A phenylalanine, the only aromatic residue in this binding site, sits among the leucines and other greasy side chains of the target's N-terminal helix. Charged residues lie farther along that helix, and a loop runs beside it. The target is 5-formyltetrahydrofolate cyclo-ligase from a Nitrospinae bacterium, and the design is an 87-residue minibinder that meets it with two helices.

Target sequence: MAVLIPPLFQLVKAAIREKILRLRKGLRFDQIRAWSAEISLNLFSLEEYLQSRNVLYFLSLEREVQTGEMIERALGMGQKVFVPIVDREAGELKITGLPGLDIEFDAGPYGIREPARSFWDLVSPEVLDCIVAPGLAFDLRGGRIGYGAGYFDDLFLKVNPKAHRLAVAFDFQVLDSVPQTERDVNVEVIVTDKRVLRCKC

Starting binder: MKKTFTEDEAINLIVAAIELFMEARKKVAELEAQGDPEAGELKEMGQELKRAIKALIRDYLKNGGEFSQEDAEKLKELAEKVRKELQ

Modelled complex:
Amino acid sequence: MAVLIPPLFQLVKAAIREKILRLRKGLRFDQIRAWSAEISLNLFSLEEYLQSRNVLYFLSLEREVQTGEMIERALGMGQKVFVPIVDREAGELKITGLPGLDIEFDAGPYGIREPARSFWDLVSPEVLDCIVAPGLAFDLRGGRIGYGAGYFDDLFLKVNPKAHRLAVAFDFQVLDSVPQTERDVNVEVIVTDKRVLRCKC
Amino acid sequence: MKKTFTEDEAINLIVAAIELFMEARKKVAELEAQGDPEAGELKEMGQELKRAIKALIRDYLKNGGEFSQEDAEKLKELAEKVRKELQ
């Protein structure tokens, strides 16, 4: 089995993360809102998305693609929405149903909101038929660099093999190439404010 | 005067270089399995490439995205040598 040299790959990923985080820091909130709206329009134009019933979303950080409107729209269309809960002790994501955004949230790890425990409706990842994944950087092959903990790569290995692996990103987050290992799982479609990239995995 | 490398070009170079390093590692493993004496030379070139990658990235991270043009040029030259050796 090809075992990568983690320190060198981590350094390269760190350089990419530094660039992208600096670019995101320079965005105005009106740009973030406008580009997130374009991404929403593009996402809801995808047949594989519209046919999905059990959709995992992430709850956005301040300067990420904003998923709030997308989640409300998904719920309004009758899709079941799920969100991750970080279990740092177990090193994994738990998945809970999300009945709406008008509920109590707690501050989770990494600044990510999580539904308050009283709202948890935990499910197996196998029930998901679509994942809308976050990330810092992507490439045209569907490669993805996340925040460094590998939670979504691990989740992708646990979902139904037929589940659609989608990602939303600002277009500047799409690079010519990102470093990948055999353990990294590509996304199938990257939806940006400018285009829909169908990745050949 | 014009810059030799932009930040985008440096990132692209770093990503291309790590891919070449990984290819070199695979080739070294093949050559070692075959008892081929060329394995040692390629292994050393790969380690030199690895050191150049690390040097460029460490300054980049330390200086908030700024980097040494000399280090980028050295990395490019080493990557070209490794690429030719892998052909």

All structures and effects on binding here are computational calls from modelling the interface, and none is measured. Each trial alters the best binder so far, called the parent sequence.

What does Glu19Ser do in the binder's first helix?

Prediction: Binding is reduced. The glutamate only grazes target Arg141, Ser177 and Val178, and serine makes no lasting contact. Binder Arg25 picks up target Leu4, but serine may simply be too short to reach the loop.

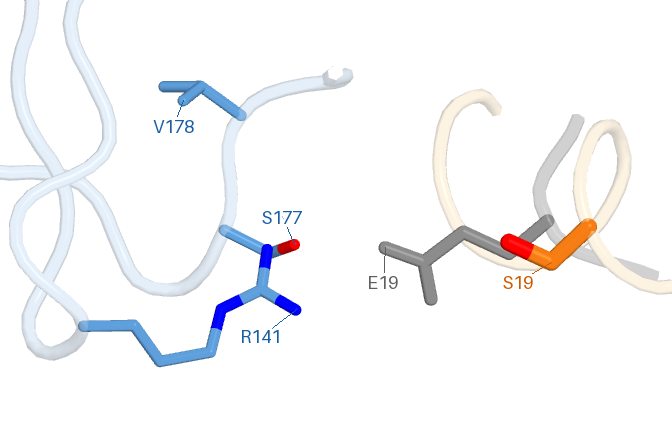
Glu19Ser near target Arg141, Ser177 and Val178, with the old side chain gray, the new one orange and target residues blue. In every panel, a dashed line is a polar contact in that particular model; a bond that most other predictions lack is treated as absent in the text.

How does Ile53Phe fare in the second helix?

Prediction: It is severely damaging. Isoleucine rests against target Leu8, whereas the phenylalanine variant has no reliable docked position. The ring is probably too bulky for this spot.

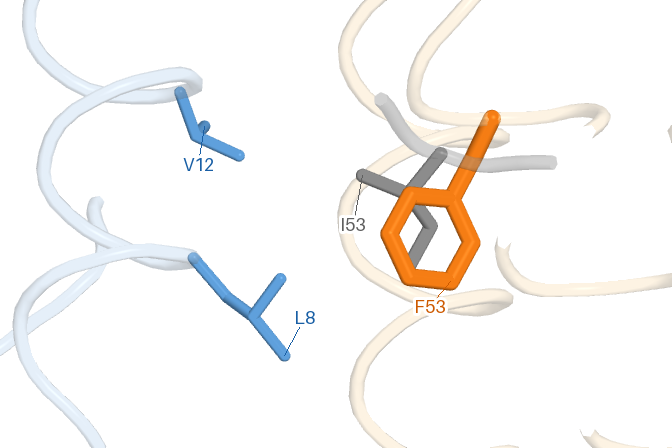
Ile53Phe with target Leu8 and Val12.

One turn along, what comes of Ile57Val?

Prediction: Binding is improved. Isoleucine touches target Leu11 and Val12, while valine keeps only Leu11. A lost contact does not explain the gain, though the smaller side chain may let the helices settle more comfortably. Val57 joins the parent sequence.

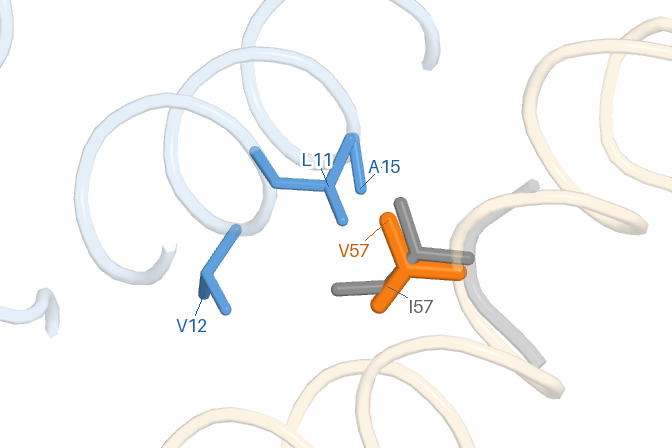
Ile57Val with target Leu11, Val12 and Ala15.

What happens when Ile18Lys and Lys54Ser come together?

Prediction: The pair is tolerated, with no clear gain, and is not kept. Lys18 lies against target Leu8, Phe9 and Val12 as isoleucine does, presumably using its hydrocarbon stem. Position 54 skims target Leu8 and Leu11 either way. Binder Arg58 gains Leu11, while binder Asn12 and Val15 lose some packing on the target loop.

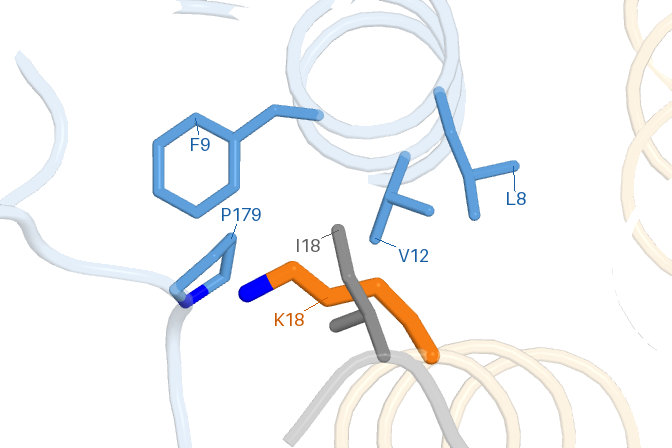
Ile18Lys with target Leu8, Phe9, Val12 and Pro179.

What about Glu19Leu?

Prediction: Binding is essentially unchanged, so the parent sequence stays. In the current parent, the glutamate forms a salt bridge with target Arg141 and a hydrogen bond to Ser177. Leucine gives up both and just brushes target Ser177 and Pro179. Set beside the serine result, this suggests that size counts for more than charge here.

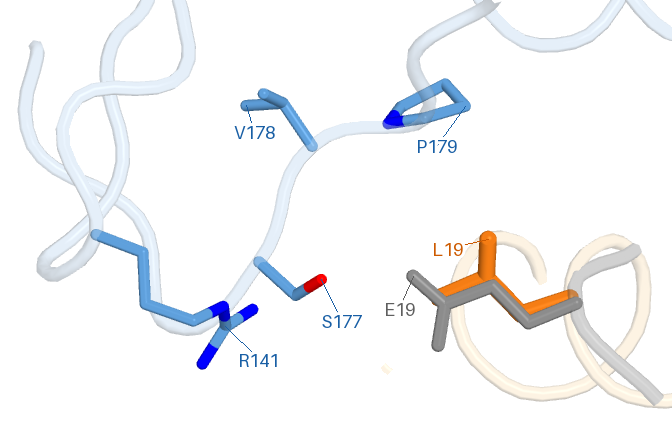
Glu19Leu with target Arg141, Ser177, Val178 and Pro179.

How does the first helix respond to Ile11Val?

Prediction: This substitution is expected to hurt. Isoleucine sits against target Ala15, but valine contacts target Lys19 instead. Binder Glu7 loses its own packing on that lysine, and binder Val15 gains target Ile16. Isoleucine's extra carbon may be what bridges the gap to the small alanine.

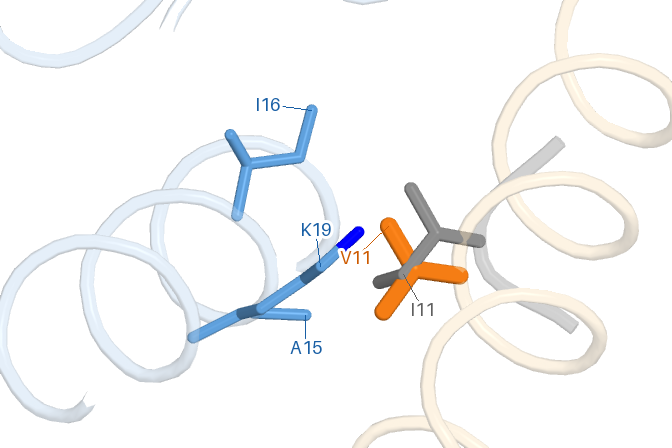
Ile11Val with target Ala15, Ile16 and Lys19.

What is the effect of Glu7Tyr, near the binder's N-terminus?

Prediction: Binding is sharply reduced. Both side chains lean on target Lys19, but only glutamate forms a salt bridge with target Arg22. The bridge from binder Asp8 to Lys19 also disappears, as does some packing by binder Ile11 and Val15. Binder Val57 and Arg58 gain contacts with target Val12 and Leu11, respectively, yet these seem a poor exchange for charge pairing at this basic patch.

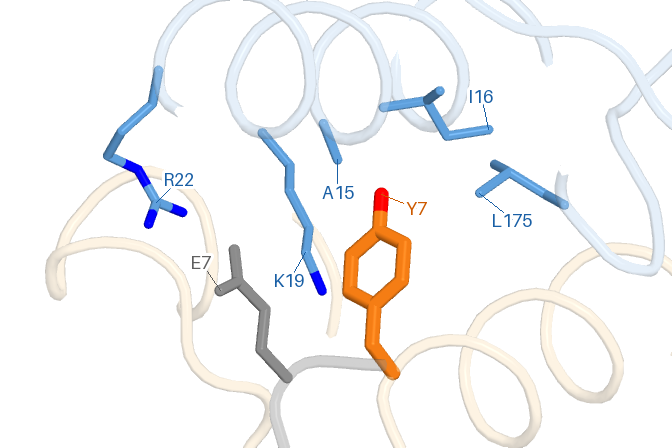
Glu7Tyr with target Ala15, Ile16, Lys19, Arg22 and Leu175.

Back on the second helix, what does Lys50His do?

Prediction: It is advantageous. Lysine hardly reaches target Leu8, while histidine packs against it, and binder Val57 now meets target Val12. A compact ring plausibly covers the leucine better than a flexible, charged chain does. His50 is carried forward.

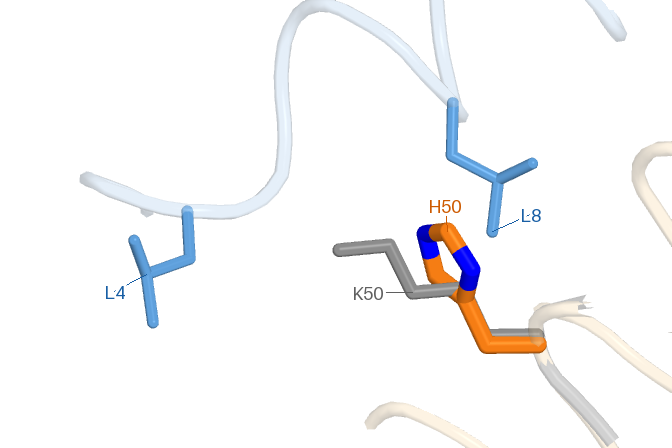
Lys50His with target Leu4 and Leu8.

How do Val15Tyr and Lys26Arg fare as a pair?

Prediction: Binding is reduced. Valine nestles among target Ile16, Ser177, Val178 and Pro179. With tyrosine, the binder docks differently and those contacts vanish. Position 26 has no persistent target contact before or after, so crowding by tyrosine is the likelier cause, although the two substitutions are not tested separately.

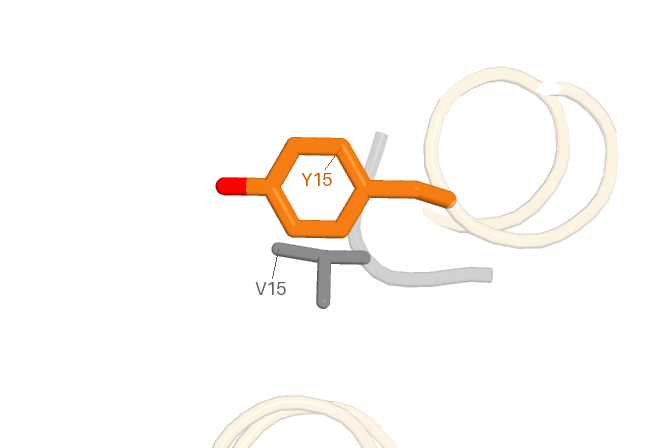
Val15Tyr, with the old binder overlaid on the new pose and no target residue near enough to draw.

What follows from Leu61Asp, at the end of the second helix?

Prediction: The substitution is highly damaging. Leucine covers target Leu11, Ala14 and Ala15, and with aspartate the model cannot place the binder with confidence. A charge probably suits this nonpolar surface poorly, especially with the like charge of target Glu18 nearby.

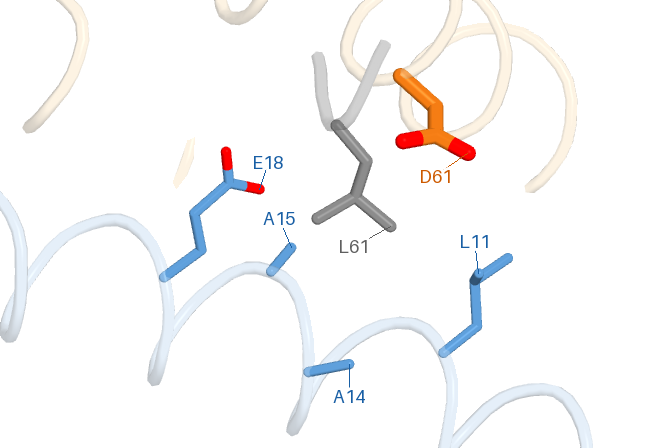
Leu61Asp with target Leu11, Ala14, Ala15 and Glu18.

What do Asp8Tyr and Val15Ile do together?

Prediction: They are expected to hurt badly. In the parent sequence, Asp8 pairs with target Lys19, and Val15 fits between target Ile16 and the loop. The variant yields no trustworthy complex. The lost salt bridge, the added bulk or both could be responsible.

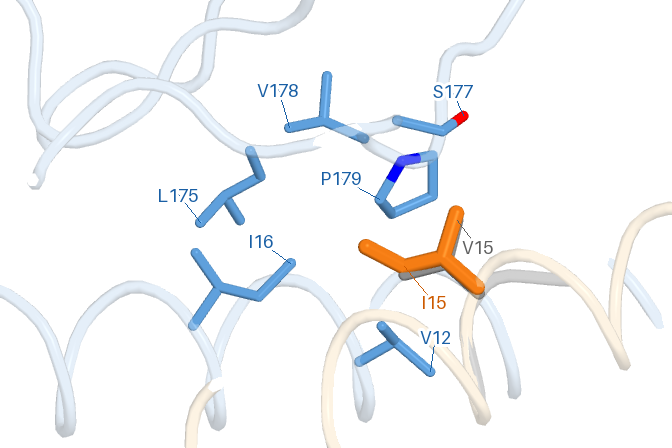
Val15Ile with target Val12, Ile16, Leu175, Ser177, Val178 and Pro179.

How does the interface respond to Ile18Phe with Arg25Asp?

Prediction: Binding is improved. Phe18 keeps isoleucine's contacts with target Leu8, Phe9 and Val12, and extends to Ile5 and Pro179. Where Arg25 only glances off target Ile5, Asp25 settles against Met1, Ala2 and Ile5 and hydrogen-bonds to the Ala2 backbone. Aspartate is well suited to the exposed amide groups at the start of a helix.

Binder Phe21 and Val28 also reach target Met1, and Phe21 adds target Leu4, while binder Met22 and Val57 let go of target Phe9 and Val12, respectively. The credit cannot be divided between the substitutions, and both enter the parent sequence.

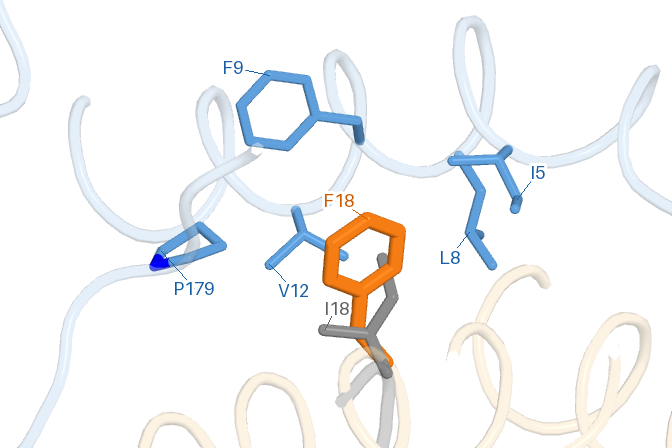
Ile18Phe with target Ile5, Leu8, Phe9, Val12 and Pro179.

What comes of Phe18Trp combined with Gly65Asp?

Prediction: Binding is reduced. Tryptophan retains most of phenylalanine's partners but loses target Ile5. Binder Phe21 slips off target Leu4 and Leu8, and Asp25 loses its backbone hydrogen bond. In a binder loop, Gly65 lightly touches target Glu18 and Arg22, whereas aspartate holds no contact. The larger ring may push the helices apart, but the loop substitution could also contribute.

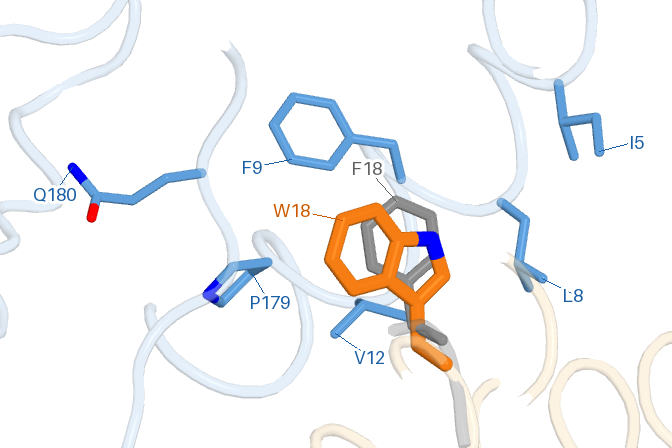
Phe18Trp with target Ile5, Leu8, Phe9, Val12, Pro179 and Gln180.

What does Glu19Gln do?

Prediction: It is tolerated but brings no clear benefit, so glutamate stays. The hydrogen bond to target Ser177 gives way to faint contacts with target Val178, Pro179 and Gln180. As with leucine, a neutral side chain larger than serine appears to be enough.

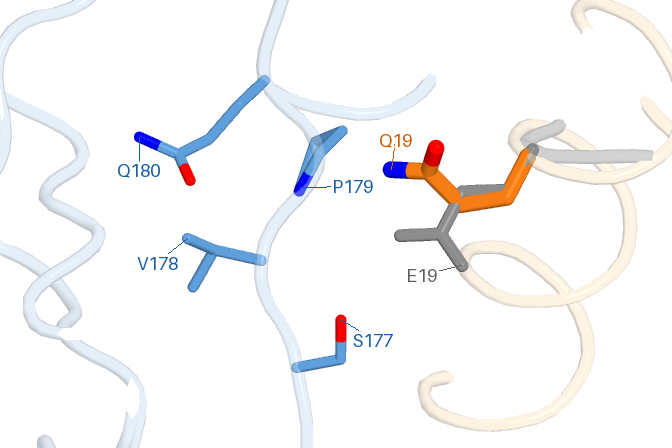
Glu19Gln with target Ser177, Val178, Pro179 and Gln180.

And Lys43Ala, in the second helix?

Prediction: Binding is about unchanged, and the substitution is not adopted. Lysine rests on target Met1, which alanine scarcely reaches. This contact at the rim seems to add little, perhaps because other binder residues also surround the methionine.

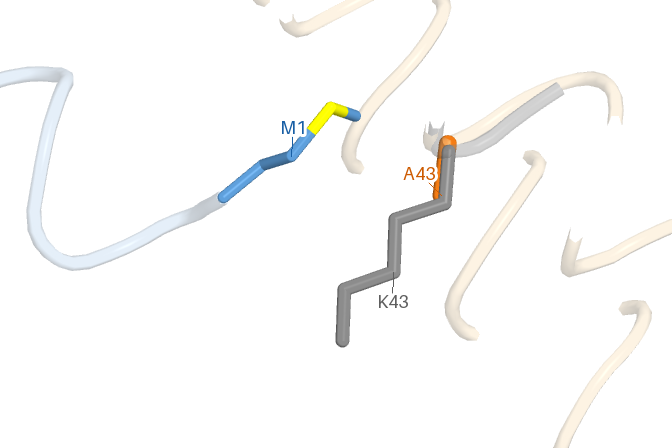
Lys43Ala with target Met1.

The best design overall carries Ile18Phe, Arg25Asp, Lys50His and Ile57Val. Its predicted binding is greatly improved over the start, and its interface is modelled with confidence.

Final binder: MKKTFTEDEAINLIVAAFELFMEADKKVAELEAQGDPEAGELKEMGQELHRAIKALVRDYLKNGGEFSQEDAEKLKELAEKVRKELQ

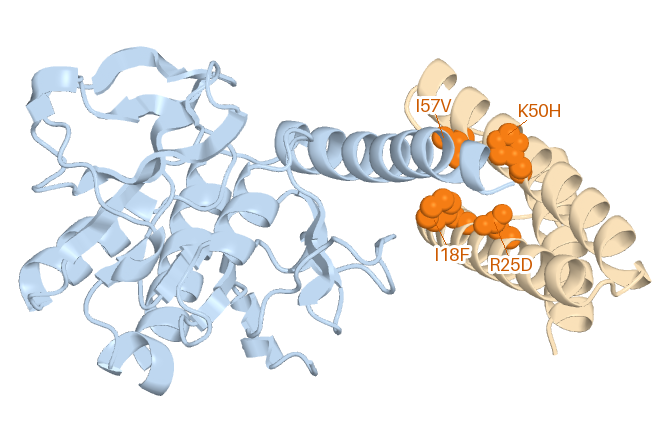
The whole final complex, with the target pale blue, the binder pale orange and the side chains that differ from the start as orange spheres.

For this target, the predictions favor closely fitted nonpolar side chains along the N-terminal helix. On the binder, that means Ile11 against target Ala15, Ile53 and His50 against Leu8, Val57 against Leu11, and Leu61 near Ala14. Binder Phe18 spans the patch around target Phe9, flanked by Phe21, and is favored in combination with Asp25 at the tip of the target helix.

At the other end of the site, the predictions favor acidic binder residues, with Glu7 facing target Arg22 and Asp8 facing Lys19. Along the target loop, a small Val15 looks safest, though its replacements, like that of Asp8, are tried only in pairs. Binder position 19 accepts glutamate, glutamine or leucine, and position 43 can do without its lysine.

The binder substitutions predicted to hurt most on their own are phenylalanine at 53, aspartate at 61 and tyrosine at 7. Shortening Ile11 to valine or Glu19 to serine is also best avoided, and tryptophan at 18 calls for caution.